# Antibody variants against a Psychromonas DUF2218 protein

An arginine projects from a helix of the target, a DUF2218 domain-containing protein from Psychromonas, and meets glutamates and a tryptophan on the antibody Fv. Around it lie other basic side chains and patches of hydrophobic surface.

Target sequence: MHNSKTLIKSEHAGRYLQTLCKHFSRKVPAEWDQQAGKVNFAMGECKLTYLKEANALALYCSADSQDKLSTIQRILEQHVTMLSRRETISMVWSNT

Starting design: VH: QVQLQESGAEVMKPGASVKISCKATGYTSTDDEYEWMKQRPGGGLEYIGEIFTFNGGTYYNEKFKGKATFTADTSSNTAYMQLSSLTSEDSAVYYCARWENGRDYWGQGTTLTVSS VL: DIELTQSPATLSVTPGDSVSLSCRASQSVYSFVHWYQQKSHEPPRLLIKYATERMSGIPSRFSGSGSGTDFTLSINSVETEDFGMYFCGQGFTNTPTFGGGTKLEIK

Backbone model:
């Protein structure tokens, strides 16, 4: 099992949780509330945690191969870029 | 309840531009996205792209970059798609769609006819 | 883009017949195929998502199967309200794509 995480710092982090999970729920199984979410991609999963006091959204991804994990990371990066057009967000992944 | 109302049918000449509206009513969500689809006569659906009302972010199918432009007016809960430089290939029914309560909702469709 | 090929283009059947509609993807889309019904002068309606999950209110005579590249929509004992167009669509990639459709018509 391969795991990675990233932290998205933004005053809009709670809205990113809601918008990402709602968007993906049209394509894949997803569930969320105001604090956390889970997206079940075909090749792995991503858990999202809104860290309100830090103005951050933590993304924790897992898959059974590095290629699958990288695919999930790329999907997430592209969608965060779509949502964050009016601010600069850096997504740096670290293995866990 | 949940409804998407599109603007009426349009007959246009080649080279013109047209703007199609999609007004949402009965929705409880404030953060949403509008998808746009094209359907040619006798044919299947093509995804054009989407706009997120949260911040106006857009995503376009590469085939429609430069053809379609999305905007939204959050005060009126209305999304817009502009199609530019019209050709006969743009003649189709255009749908907007939103996702609410775990299911999709579609506008009634806007028929565009571009006659040469 | 992932191409979806539906076959046959037209199915002519009598009410009560059972039918299968095929959707083939040009590369694996895992289970992220959705089936839509479109009756004349109406927008599409989602019938089945994720290849097999029937939407609420959809009769049990509709079922979906398949994964990877080959997908099937089955209608057991077609009823008169079932005639119309059926499309498959894939939601695996950021740019969804759709098949060309299968027309289900009365024989």

Every structure and effect on binding described here comes from computation, not experiment. Antibody residues are marked HC (heavy chain) or LC (light chain) and numbered sequentially along each chain; unmarked residues belong to the target.

At the start, that arginine, Arg26, pairs with HC Glu33 and HC Glu35, while other acidic HC residues meet Arg15 and Lys22. Aromatic rings from both chains cover the neighbouring surface. Each variant is compared with the parent sequence, meaning the best design up to that point.

## 1. LC glycine 91 to glutamate

LC Gly91, in CDR-L3, only grazes Lys27. For the glutamate variant, predicted affinity declines sharply, and the parent sequence stays. No reliable binding mode emerges. Although an acid might seem a good partner for lysine, there is probably too little room here for a long side chain.

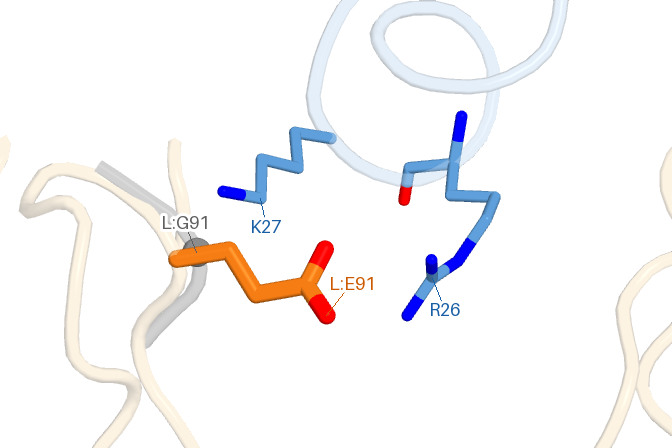
LC glycine 91 to glutamate, overlaid on the parent's pose, with the old residue in gray, the new in orange, and target Arg26 and Lys27 in blue. Dashes in these pictures mark polar contacts in a single prediction; the discussion ignores those that don't recur across predictions.

## 2. HC aspartate 31 to asparagine

HC Asp31, in CDR-H1, forms a salt bridge with Arg15. With asparagine in its place, binding is predicted to be severely compromised, and the mutation is dropped. The antibody can no longer be placed with confidence. Asparagine keeps the shape but removes the charge, suggesting that this particular parent depends on the salt bridge.

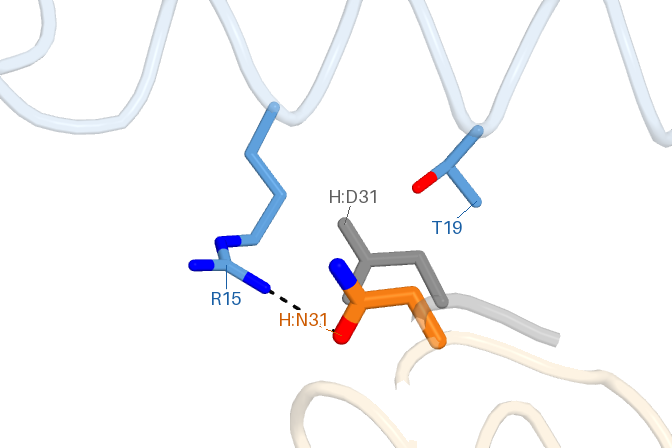
HC aspartate 31 to asparagine, beside target Arg15 and Thr19.

## 3. HC aspartate 31 to glutamine

The same partner of Arg15 now becomes a longer amide. The parent sequence is expected to remain by far the better binder. This variant also lacks a dependable pose, so extra reach apparently does not make up for the missing charge in this background.

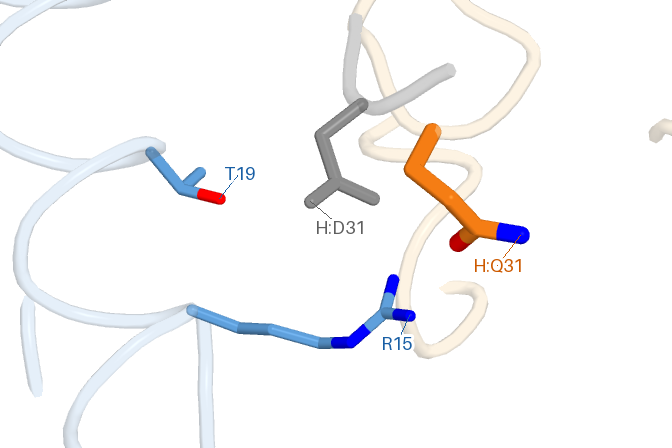
HC aspartate 31 to glutamine, beside target Arg15 and Thr19.

## 4. HC glycine 57 to tyrosine and HC tyrosine 59 to histidine

In CDR-H2, HC Gly57 lightly brushes Met82 and Arg85, while HC Tyr59 rests against Met82. The affinity prediction for the pair is a steep decline from the parent sequence, and neither mutation is kept. The modelled complex is too uncertain to give contacts. Crowding at HC position 57 or poorer cover for Met82 could be responsible, but this variant cannot separate them.

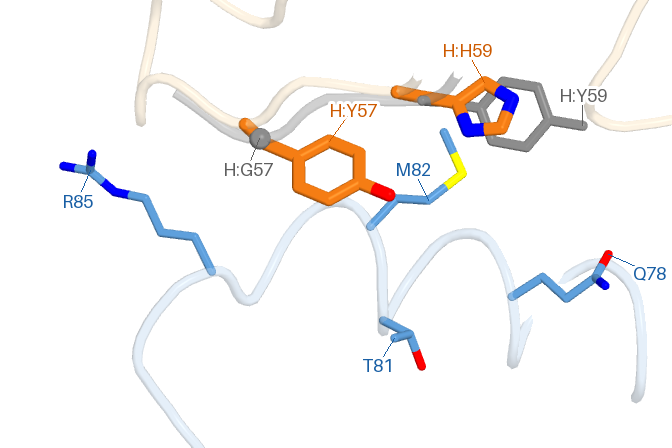
HC glycine 57 to tyrosine and HC tyrosine 59 to histidine, with target Gln78, Thr81, Met82 and Arg85.

## 5. LC asparagine 94 to leucine

LC Asn94, in CDR-L3, hydrogen bonds to Gln78. Engineered into the parent sequence, leucine greatly tightens predicted binding, and it is carried forward.

The leucine lies against Gln78, His79 and Met82. Burying this partly nonpolar helix face is probably worth more than a hydrogen bond that water could also supply. Elsewhere, LC Lys49 reaches the Ser25 backbone and LC Tyr50 engages Ala42, while some packing is lost, including that of HC Phe52 on His23.

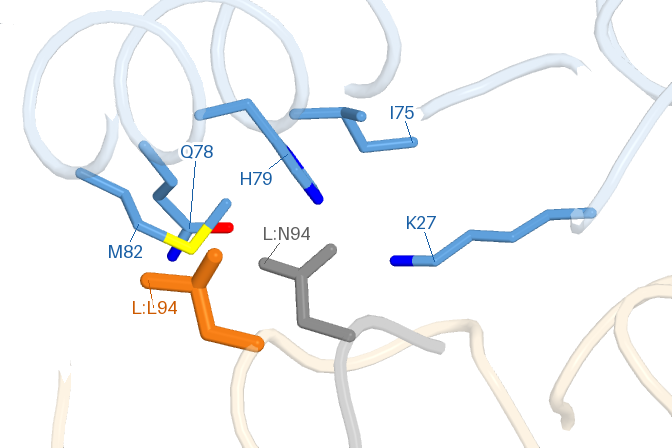
LC asparagine 94 to leucine, among target Lys27, Ile75, Gln78, His79 and Met82.

## 6. HC threonine 30 to leucine and LC tyrosine 50 to histidine

HC Thr30, in CDR-H1, has no lasting contact with the target. LC Tyr50, in CDR-L2, covers Val28, Pro29 and Ala42 and hydrogen bonds to the Ala42 backbone. Once both mutations are introduced, the modelled interaction persists at about the same strength, and the parent sequence is retained.

HC Leu30 stays off the target. LC His50 loses the hydrogen bond but keeps the packing and extends it to Lys27. A flat ring may supply most of what this spot needs, although the mutations could also offset each other.

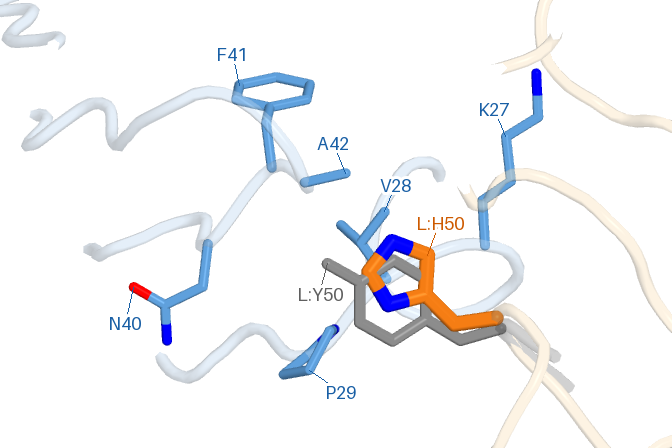
LC tyrosine 50 to histidine, with target Lys27, Val28, Pro29, Asn40, Phe41 and Ala42.

## 7. HC glycine 57 to serine

In the current parent, HC Gly57 makes no consistent target contact. For the serine variant, computed affinity improves, and it becomes the parent sequence. The serine nestles against Leu83 and hydrogen bonds to its backbone. A small polar side chain seems well suited to the end of this target helix, where backbone groups are likely to be available.

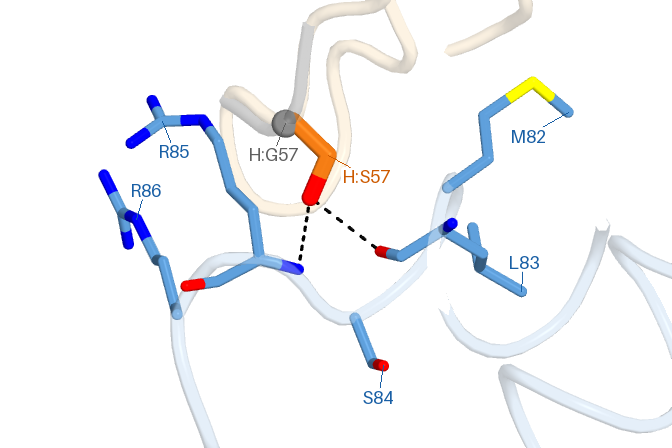
HC glycine 57 to serine, alongside target Met82, Leu83, Ser84, Arg85 and Arg86.

## 8. HC aspartate 31 to asparagine

This mutation returns in a parent carrying LC Leu94 and HC Ser57, where HC Asp31 still pairs with Arg15. With the change made, predicted binding is essentially untouched, and the aspartate stays.

HC Asn31 leans on Gln18, hydrogen bonds to Thr19 and uses its backbone to bond with Lys22. The HC Thr30 backbone picks up Arg15, HC Glu50 pairs with Arg26, and HC Trp99 bonds to Ser25. The contrast with variant 2 suggests that an interface better anchored elsewhere can rearrange around the lost charge.

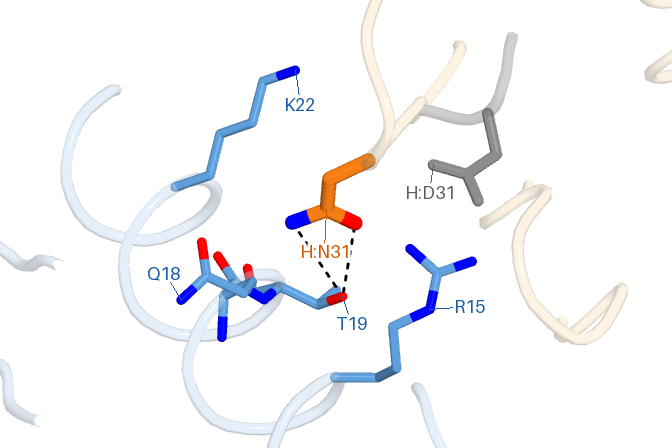
HC aspartate 31 to asparagine, with the parent overlaid on the new pose, near target Arg15, Gln18, Thr19 and Lys22.

## 9. HC phenylalanine 54 to serine

HC Phe54, in CDR-H2, sits against Arg15, Tyr16, Thr19 and Leu83. If serine replaces it, the parent sequence is predicted to be much the better binder, so the ring stays. No trustworthy pose is found. Serine is probably too small and polar to cover this patch spanning the target's helices.

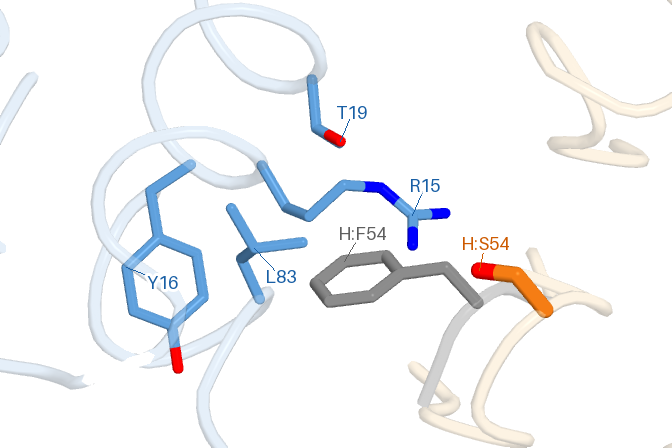
HC phenylalanine 54 to serine, overlaid on the parent's pose, with target Arg15, Tyr16, Thr19 and Leu83.

## 10. HC tyrosine 34 to phenylalanine

HC Tyr34 lies between the CDR-H1 glutamates but makes no stable contact with the target. The affinity prediction is a decline from the parent sequence, and the mutation is set aside. Phenylalanine makes no stable contact either, so the contacts do not explain the result. The hydroxyl may help support the loop.

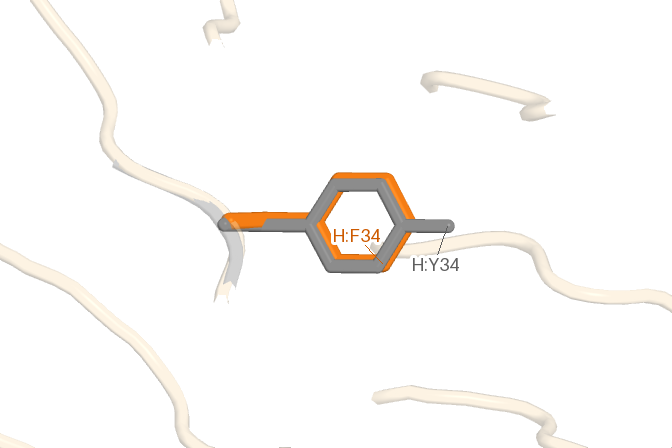
HC tyrosine 34 to phenylalanine, with no target residue near enough to draw.

## 11. HC phenylalanine 52 to asparagine

HC Phe52, in CDR-H2, presses against Thr19, Met82 and Leu83. Built into the parent sequence, asparagine greatly loosens predicted binding and is not kept. The variant has no well-defined placement on the target. A small amide is presumably a poor substitute for a ring among methionine and leucine side chains.

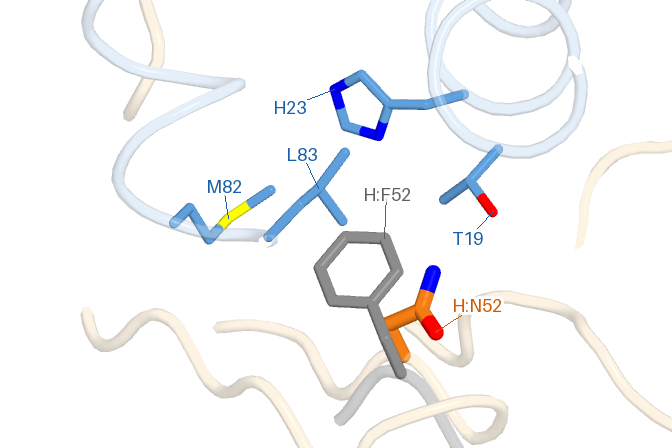
HC phenylalanine 52 to asparagine, facing target Thr19, His23, Met82 and Leu83.

## 12. HC glutamate 33 to serine

HC Glu33, in CDR-H1, forms a salt bridge with Arg26 and both touches and hydrogen bonds to His23. Once serine is introduced, the computed interaction weakens greatly, and the parent sequence stands.

Serine manages only a hydrogen bond to Arg26. HC Glu50 steps in to engage His23 and Arg26, but apparently cannot replace a side chain with the length and charge to link them from HC position 33.

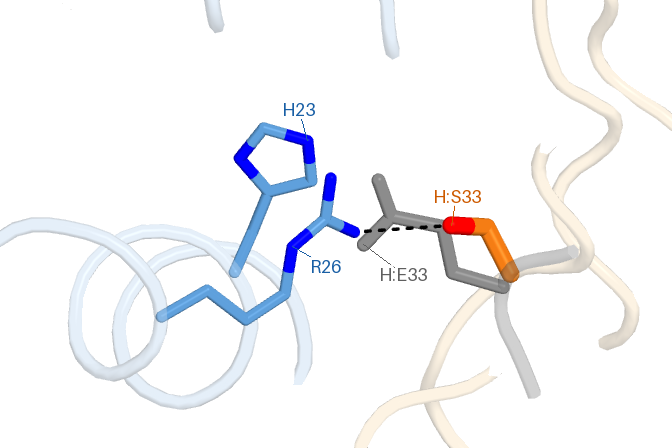
HC glutamate 33 to serine, next to target His23 and Arg26.

## 13. HC serine 57 to phenylalanine

HC Ser57 contacts Leu83 and bonds to its backbone. For the phenylalanine variant, predicted affinity falls steeply, so serine remains. No credible complex is obtained. The ring removes the hydroxyl and probably crowds the target, a reading that also fits the tyrosine in variant 4.

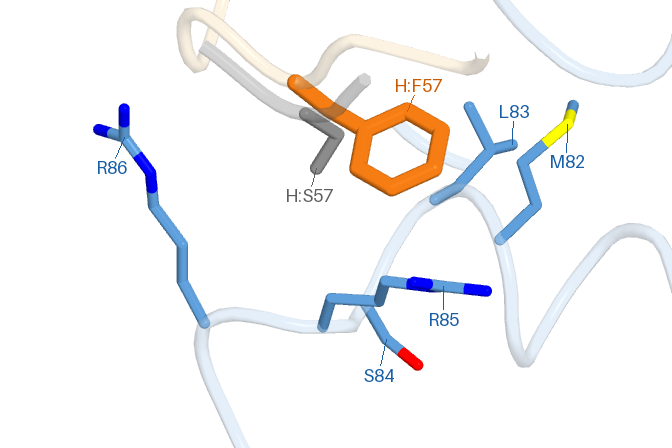
HC serine 57 to phenylalanine, alongside target Met82, Leu83, Ser84, Arg85 and Arg86.

## 14. HC glutamate 35 to aspartate

HC Glu35, in CDR-H1, lies against Arg26 and forms a salt bridge with it. If it is shortened to aspartate, binding is expected to be about the same, and the parent sequence is kept. Aspartate gives up the packing but preserves the salt bridge, suggesting that the exact length of this acid matters little.

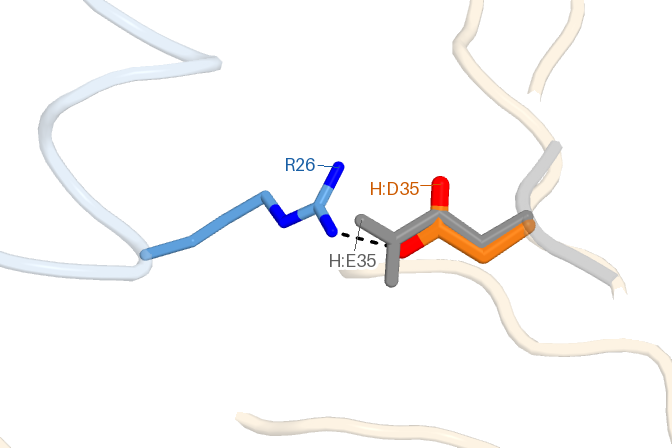
HC glutamate 35 to aspartate, next to target Arg26.

## 15. LC valine 33 to phenylalanine and LC threonine 93 to serine

LC Val33, in CDR-L1, has no persistent target contact, and LC Thr93, in CDR-L3, only skims Lys27. With both mutations, the variant is predicted to outperform the parent sequence as a binder, and both are carried forward.

Neither new residue adds a direct contact. Farther away, HC Phe52 regains His23, and the backbones of HC Gly56 and HC Thr58 bond to Arg86 and Arg85, respectively. Hydrogen bonds are lost between HC Asn55 and Arg86, LC Lys49 and Ser25, and LC Tyr50 and Ala42. The gain may reflect a subtle reseating of the antibody, and cannot be assigned to either mutation alone.

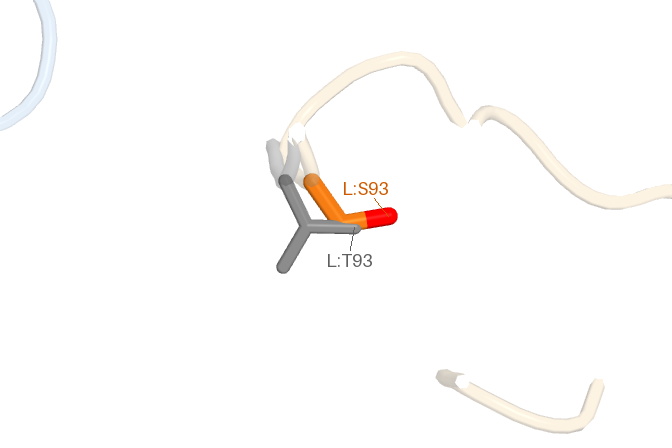
LC threonine 93 to serine, with no target residue near enough to draw.

## 16. LC tyrosine 50 to lysine

LC Tyr50 now lies across Lys27, Val28 and Pro29 and hydrogen bonds to the backbones of Ser25 and Val28. The affinity prediction for lysine is a large decline from the parent sequence, and tyrosine stays.

Lysine retains only the Pro29 contact, while HC Phe52 loses His23 and LC Tyr30 loses Ala42. Unlike the histidine in variant 6, it offers no flat face and brings a full positive charge near Lys27, and both differences probably count against it.

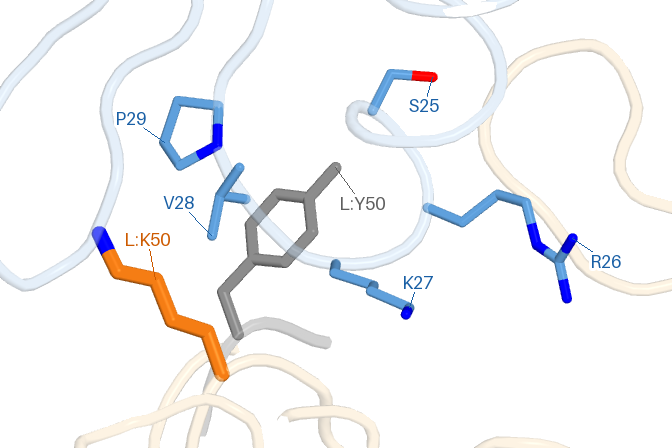
LC tyrosine 50 to lysine, with target Ser25, Arg26, Lys27, Val28 and Pro29.

## The resulting design

Variant 15 is the best overall and is predicted to bind far better than the start, with a confidently modelled interface. It combines HC glycine 57 to serine, LC valine 33 to phenylalanine, LC threonine 93 to serine and LC asparagine 94 to leucine.

Final sequence: VH: QVQLQESGAEVMKPGASVKISCKATGYTSTDDEYEWMKQRPGGGLEYIGEIFTFNGSTYYNEKFKGKATFTADTSSNTAYMQLSSLTSEDSAVYYCARWENGRDYWGQGTTLTVSS VL: DIELTQSPATLSVTPGDSVSLSCRASQSVYSFFHWYQQKSHEPPRLLIKYATERMSGIPSRFSGSGSGTDFTLSINSVETEDFGMYFCGQGFSLTPTFGGGTKLEIK

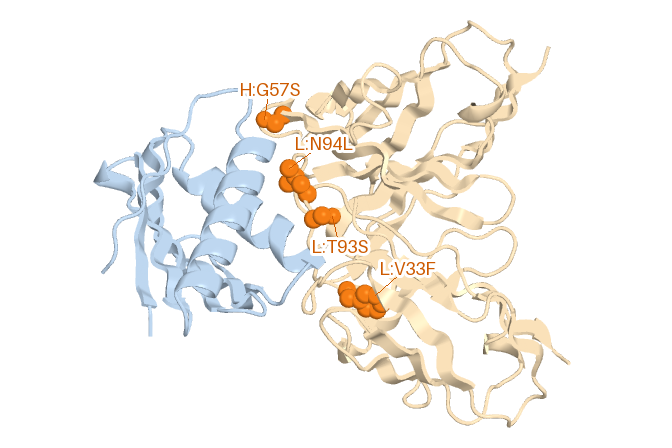
The whole final complex, with the target in pale blue, the antibody in pale orange and side chains that differ from the start as orange spheres.

## What this target wants from a binder

The predictions favor acidic side chains along the target's basic helix. HC Glu33 links His23 and Arg26, while either acid serves at HC position 35. HC Asp31 is the safer choice opposite Arg15, since asparagine is tolerated only in an improved background. HC Asp32 and HC Glu100 pair with Lys22, though no variant tests them.

On the less polar surfaces, they favor phenylalanines at HC positions 52 and 54, leucine at LC position 94 against Gln78 and His79, and a ring at LC position 50 over Val28 and Pro29. A small hydrogen-bonding serine suits HC position 57 beside Leu83. LC Phe33 and LC Ser93 are favored as a pair, and tyrosine at HC position 34, apparently for indirect reasons.

The changes predicted to cost most, and so to avoid, are small polar residues at HC positions 33, 52 and 54, a bulky ring at HC position 57, glutamate at LC position 91 and lysine at LC position 50.